Mutating a minibinder against a NifU N-terminal domain-containing protein

The target, a NifU N-terminal domain-containing protein from an Anaerolineales bacterium: MSEYIEIEADSSDDPAGGHIRTNLNLTEPGQVEEYRSPEAMEEGSPLAQMLAPIEGLTYLRLDGHNLLVRKEPDMPWHILVGEISAAIKEFFL

The starting binder, 84 residues long: SIKLSPAEERRLARLIDRYVEELYEEYRGEVSREQIEDFRRRIAGTPPGISQLRIVFKTMGEAALERAIRRLLLVYIRRLRRAQ

Structure prediction before any mutation:
């Protein structure tokens, strides 16, 4: 049976973004990656580089199994989560 | 953290080098030698980069590693074209 990837977004009351949890080791324990712009993501780790092209993504923090992201106000949260989930699956599958 | 044996670490390094060279040959009309070497450094020349590729290799296998590197190169090429 193939490995599977589990991705769950928290309910977001914050129009600026939210948290996404995974069953993947995105970073080593105790290592945090923070990218304050898409340009920074383009220069970042491979996963950050994969996420950088996603429209409306403005901030990315990778911490263990979790992502913290921020978005442009008019980017729907569920669309952004879908795009991020697809990119993570493409990177790990 | 994901642990690899010394033999697995050597295998990972060899696979990354092989896949990057194979992709260079496949995309030589779109990337120069200098650009593919820059790409290699960007994906595997830092601790966060090699750690993420190690995770793919160990948990998903060699074919998944190749696909990840290929997808990263396509993103890199797209960025190069936007800069021109």
């Amino acid at each position: 049976m193939s490995e599977y990837i589990e991705i769950e977004a928290d309910s977001s009351d914050d129009p600026a973004g939210g948290h996404i949890r995974t069953n993947l080791n995105l970073t080593e324990p105790g290592q945090v990656e923070e990218y304050r712009s898409p340009e920074a993501m383009e220069e970042g780790s491979p996963l950050a580089q994969m996420l950088a092209p996603i429209e409306g993504l403005t901030y990315l923090r990778l911490d263990g199994h979790n992502l913290l992201v921020r978005k442009e106000p008019d980017m729907p949260w569920h669309i952004l989560v879908g795009e991020i989930s697809a990119a993570i699956k493409e990177f790990f599958l | 953290s994901i642990k690899l044996s010394p033999a697995e670490e050597r295998r990972l390094a060899r696979l990354i080098d092989r896949y990057v060279e194979e992709l260079y040959e496949e995309y030589r009309g779109e990337v120069s030698r200098e650009q593919i070497e820059d790409f290699r450094r960007r994906i595997a020349g830092t601790p966060p980069g090699i750690s993420q590729l190690r995770i793919v290799f160990k948990t998903m296998g060699e074919a998944a590693l190749e696909r990840a590197i290929r997808r990263l190169l396509l993103v890199y090429i797209r960025r190069l074209r936007r800069a021109q």

The site has a hydrophobic middle made of the target's helical residues Pro46, Leu47, Met50, Phe91 and Phe92, with Leu93 ending the chain. Around it lie acidic residues, including Glu33, Glu42 and Glu43, and a loop carrying Leu24 and Asn25. The binder meets this surface mainly with helices 3 and 4, plus Arg42 from helix 2. All structures and effects here are computed predictions, so real binding may differ.

Each mutant is made from, and compared with, the best design so far, which I call the reference.

1. Binder Pro48 to Ile in helix 3 comes with Ala64 to Leu in helix 4. The proline only grazes target Glu33 and Ser45, and the alanine target Phe92 and Leu93. This mutant is predicted to bind much more weakly and is dropped. It has no reliable placement on the target; added bulk may be the trouble, but neither mutation can be singled out.

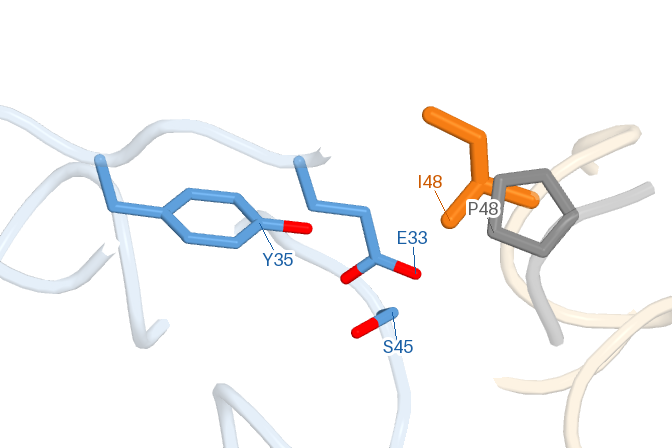
Pro48 to Ile, with the old side chain gray, the new one orange, and target Glu33, Tyr35 and Ser45 blue. The close-ups each come from a single predicted structure, whose polar contacts are dashed; the text goes by what most predictions agree on, which may be fewer bonds.

2. Gln52 to His in helix 3 is paired with Arg71 to Asn in helix 4. Gln52 hydrogen-bonds to target Ser45 and the backbone of Leu26 and Leu47, and rests against Leu47 and Phe91. Arg71 lies along target Met50 and Glu90, bonding to the latter's backbone. Predicted binding is far weaker, so both originals stay. No dependable complex emerges, perhaps because the replacements cannot reproduce those hydrogen bonds.

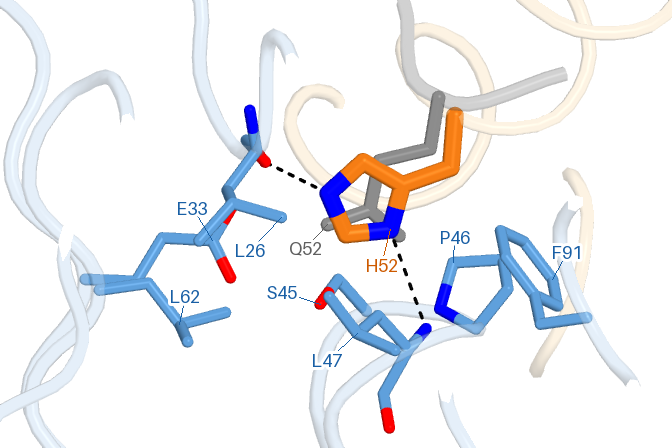
Gln52 to His among target Leu26, Ser45, Leu47 and Phe91.

3. Arg79 to Met changes a helix 4 residue that leans on target Glu42 and hydrogen-bonds to its backbone. The mutant is predicted to bind more weakly, and arginine stays. Methionine still touches Glu42, but its side chain cannot donate a hydrogen bond, a loss that seems to outweigh new contacts made by binder Arg42 and Gln52.

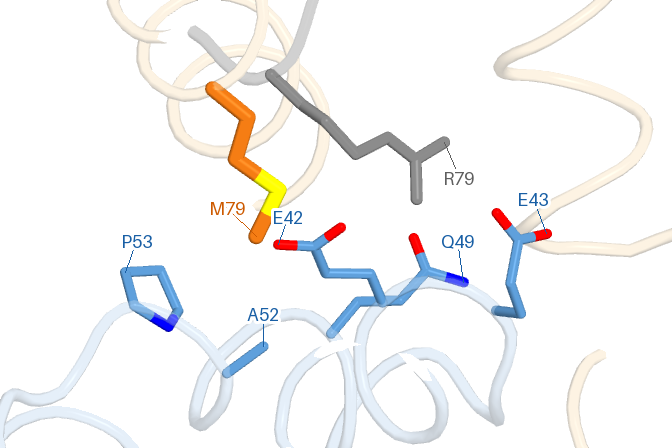
Arg79 to Met near target Glu42, Glu43 and Gln49.

4. Gln52 to Glu and Leu53 to Tyr alter neighbors in helix 3. Gln52 bonds to target Leu26, Ser45 and Leu47, while Leu53 just brushes Phe91. Much weaker binding is predicted, and the pair is discarded. The binder's position is uncertain. Glutamate has glutamine's shape but adds a charge and loses the hydrogen-bond donor, a plausible cause, though the tyrosine may contribute.

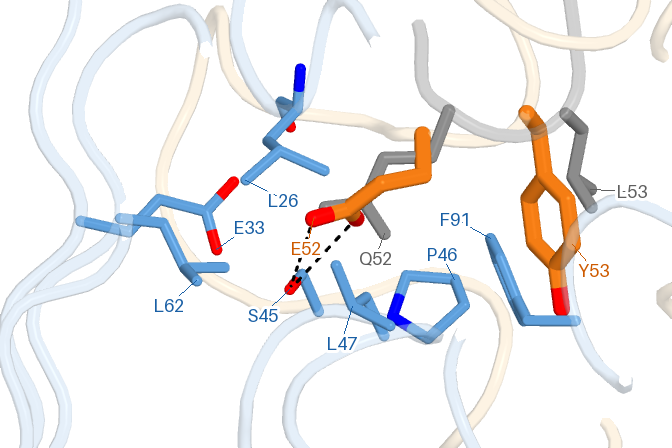
Gln52 to Glu and Leu53 to Tyr, with target Leu26, Ser45, Leu47 and Phe91.

5. Gly49 to Trp puts a large ring in helix 3, where glycine lightly touches target Pro46. This one is predicted to bind more weakly and is set aside. Tryptophan hydrogen-bonds to the target's Gly44 backbone, and some packing appears elsewhere. However, binder Arg42 loses its links to Glu43 and Gln49, and binder Val56 comes off Phe92, so accommodating the ring probably costs more than it gains.

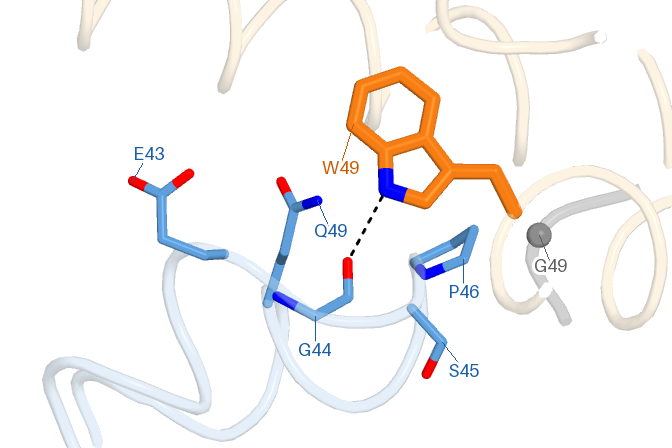
Gly49 to Trp beside target Gly44, Ser45 and Pro46.

6. Ile55 to Ser replaces a helix 3 side chain that sits against target Asn25 and Phe92. The prediction is weaker binding, so isoleucine remains. Serine hardly reaches either residue, and a new hydrogen bond from binder Ser51 to target Glu28 apparently cannot repay the lost packing.

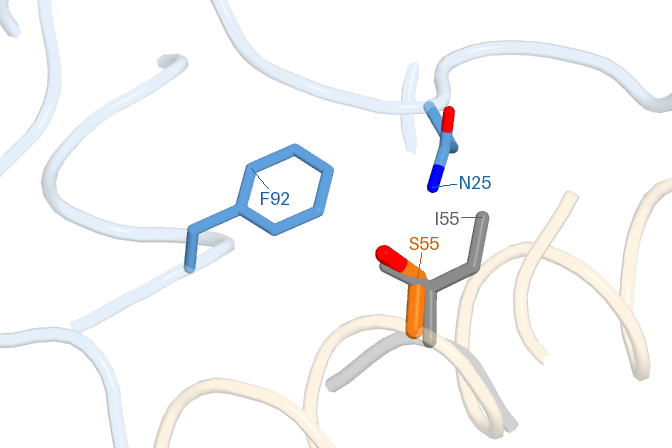
Ile55 to Ser facing target Asn25 and Phe92.

7. Met60 to Ile, also in helix 3, changes another partner of target Phe92. The mutant is predicted to bind more weakly and is not kept. Isoleucine only skims target Met1 and Phe92, suggesting that this position needs reach as well as hydrophobicity.

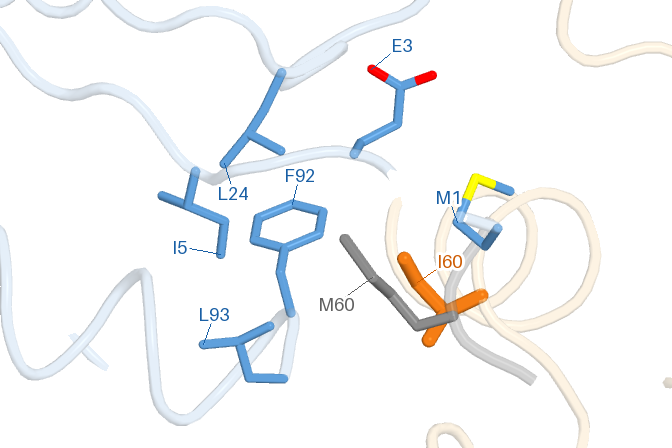
Met60 to Ile with target Met1, Ile5, Leu24 and Phe92.

8. Arg42 to His involves the helix 2 residue that forms a salt bridge with target Glu43 and a backbone hydrogen bond to Gln49. Binding is expected to weaken, and the reference stands. Histidine keeps the backbone bond and both touches and hydrogen-bonds to Glu43, but a mostly neutral ring is probably a poorer partner for a carboxylate.

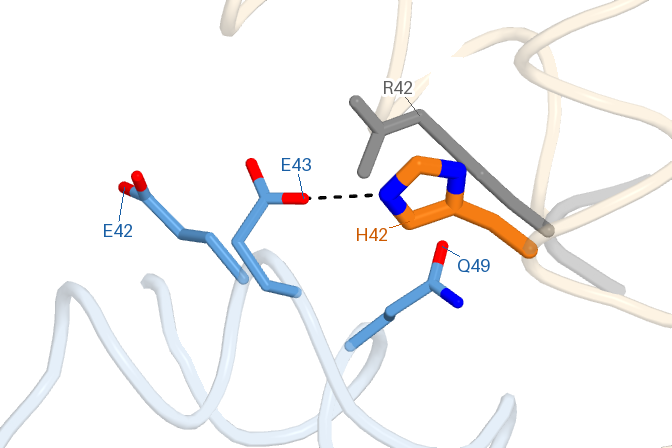
Arg42 to His opposite target Glu42, Glu43 and Gln49.

9. Ile43 to Val in helix 2 accompanies Arg67 to Val in helix 4. Binder Ile43 has only glancing contact with target Pro46 and Gln49, while Arg67 hydrogen-bonds to the backbone of target Leu93. The combination is predicted to bind far more weakly and is dropped. Valine's side chain cannot make arginine's bond, but without a trustworthy complex the blame cannot be divided.

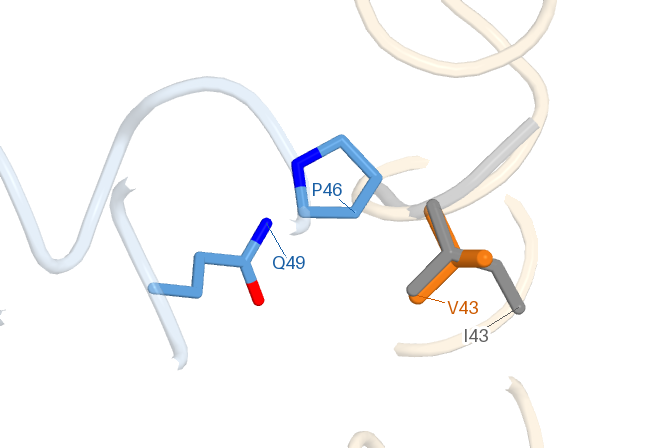
Ile43 to Val near target Pro46 and Gln49.

10. Pro48 to Leu and Ala64 to Phe change the light contacts with target Glu33 and Ser45, and with Phe92 and Leu93, respectively. Weaker binding is predicted, and neither is retained. The binder cannot be placed with confidence. As in mutant 1, a large hydrophobic group seems unwelcome at one or both positions.

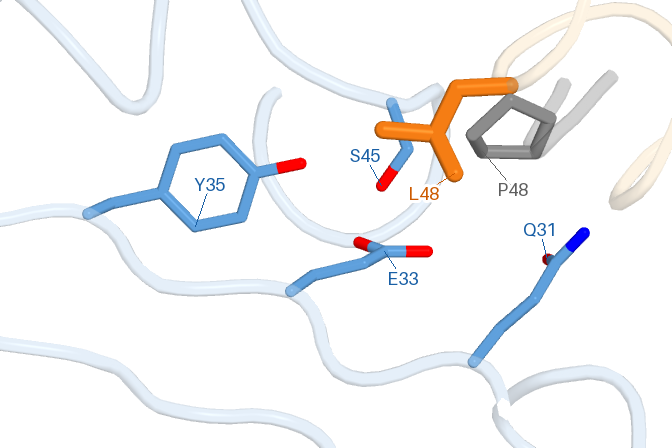
Pro48 to Leu with target Gln31, Glu33, Tyr35 and Ser45.

11. Arg67 to Gln changes only the residue bonded to the target's Leu93 backbone. This mutant is predicted to bind more weakly, so arginine is retained. The shorter glutamine scarcely reaches Leu93 and loses the bond. Positive charge may also matter, since the target chain as given ends there in a carboxylate.

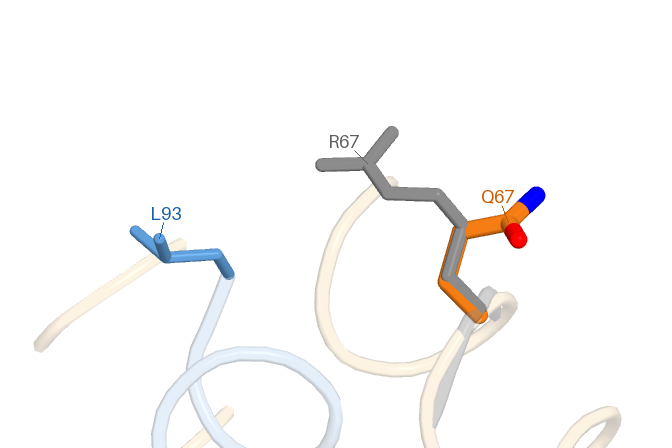
Arg67 to Gln beside target Leu93.

12. Ile43 to Leu is combined with Val56 to Phe. Binder Ile43 grazes target Pro46 and Gln49, and Val56, in helix 3, nestles against Phe91 and Phe92. Predicted binding falls sharply, leaving the reference unchanged. There is no reliable arrangement to inspect; a new ring could crowd the target's phenylalanines, although the leucine cannot be cleared.

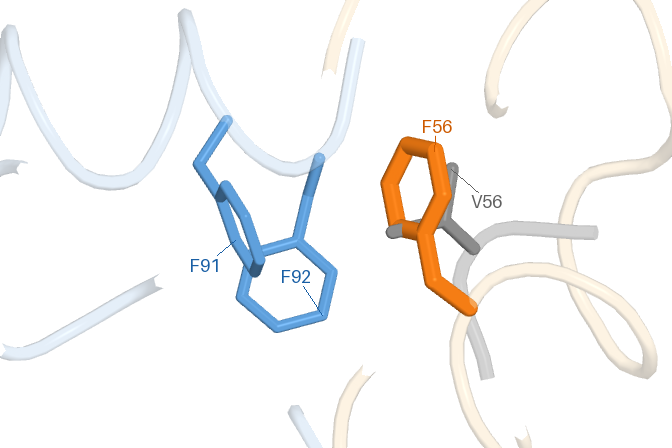
Val56 to Phe against target Phe91 and Phe92.

13. Ile55 to Leu and Arg67 to Ala affect, respectively, the packing against target Asn25 and Phe92 and the bond to Leu93. The mutant is predicted to bind much more weakly and is discarded. Its placement is unresolved. Losing arginine probably contributes, given mutant 11, but leucine's share is unknown.

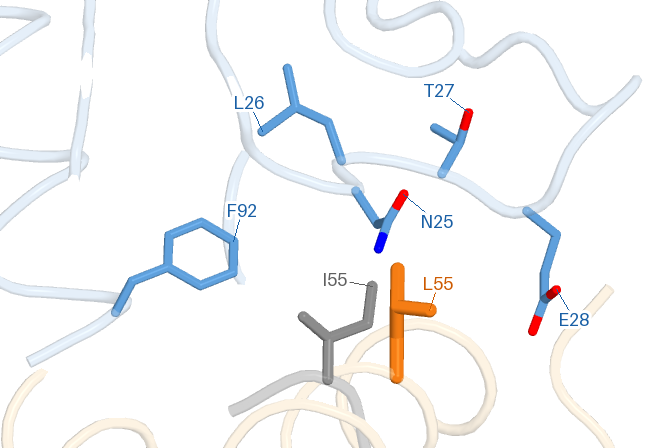
Ile55 to Leu near target Asn25, Glu28 and Phe92.

14. Arg18 to Glu in helix 1 comes with Met60 to Phe. Arg18 has no lasting contact with the target, while Met60 rests on Phe92. This mutant is predicted to bind more tightly and becomes the reference, carrying both mutations forward. Phe60 meets target Ile5, Leu24, Phe92 and Leu93, whereas Glu18 stays out of the interface. Fuller coverage of that hydrophobic patch is the likely reason, though neither mutation is tested alone.

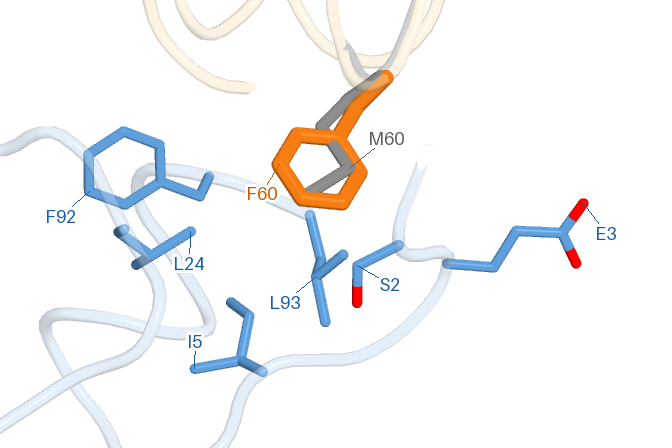
Met60 to Phe among target Ile5, Leu24, Phe92 and Leu93.

15. Arg42 to Phe replaces the reference's salt-bridge partner for target Glu43. Far weaker binding is predicted, and arginine stays. The ring lies against Glu43 but offers neither charge nor a hydrogen bond. Together with the histidine result, this suggests a preference for positive charge.

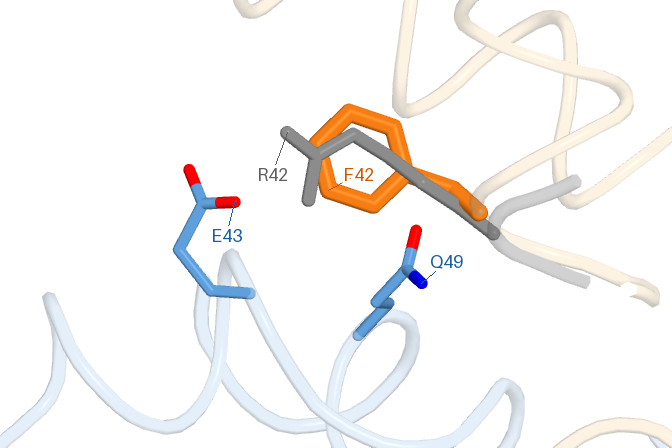
Arg42 to Phe beside target Glu43 and Gln49.

16. Ala7 to Glu in helix 1 is paired with Ala64 to Ser. Ala7 makes no consistent target contact, and Ala64 just brushes Phe92 and Leu93. The prediction is tighter binding, so both enter the reference. Ser64 hydrogen-bonds to the target's Leu93 backbone, while binder Glu7 finds no steady partner. A small donor plausibly fits where leucine and phenylalanine may not, but its effect is not isolated.

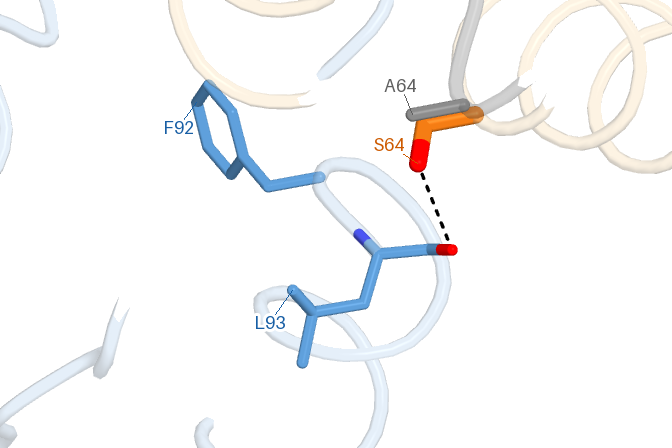
Ala64 to Ser next to target Phe92 and Leu93.

17. Pro48 to Glu changes a residue in faint contact with target Glu33, Ser45 and Pro46. The mutant is predicted to bind more tightly and takes over as the reference. Glu48 settles against Glu33, which does not explain the gain, since like charges should repel. Glutamate might suit helix 3 better, but that is conjecture.

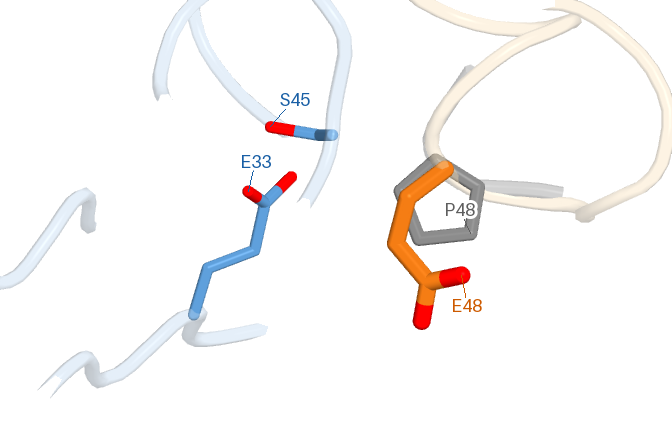
Pro48 to Glu with target Glu33 and Ser45.

The best design overall is mutant 17: SIKLSPEEERRLARLIDEYVEELYEEYRGEVSREQIEDFRRRIAGTPEGISQLRIVFKTFGEASLERAIRRLLLVYIRRLRRAQ

It carries Ala7 to Glu, Arg18 to Glu, Pro48 to Glu, Met60 to Phe and Ala64 to Ser. It is predicted to bind much more tightly than the start, with a confidently modelled interface.

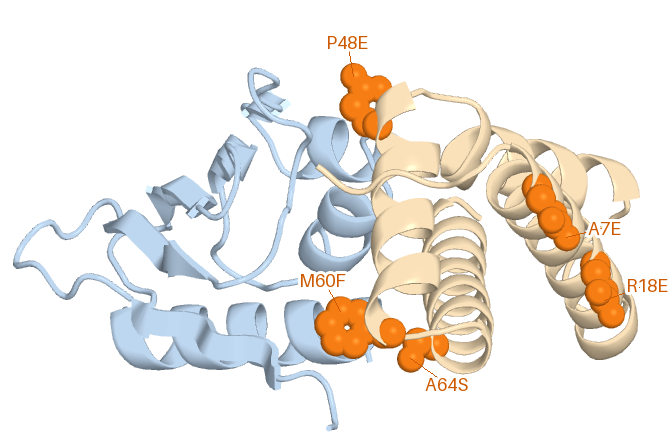
The final complex, with the target pale blue, the binder pale orange and the side chains that differ from the start as orange spheres.

For this target, the predictions favor close hydrophobic packing around Phe91 and Phe92, supplied by binder Ile55, Val56, Ala68 and Leu72, with an aromatic ring at position 60 reaching target Ile5 and Leu24. They also favor well-placed donors on the binder: Gln52 for target Leu47 and Ser45, Arg42 for Glu43, Arg79 and probably Arg71 for the backbone of Glu42 and Glu90, and Arg67 and probably Ser64 for Leu93. Glutamate is preferred at position 48, for unclear reasons.

The predictions argue against replacing those arginines with neutral residues, or losing reach at binder positions 55 and 60. Tryptophan at 49 is disfavored too, as are changes to Gln52 and bulky hydrophobic groups at 48, 56 and 64, although those last warnings rest only on paired mutations.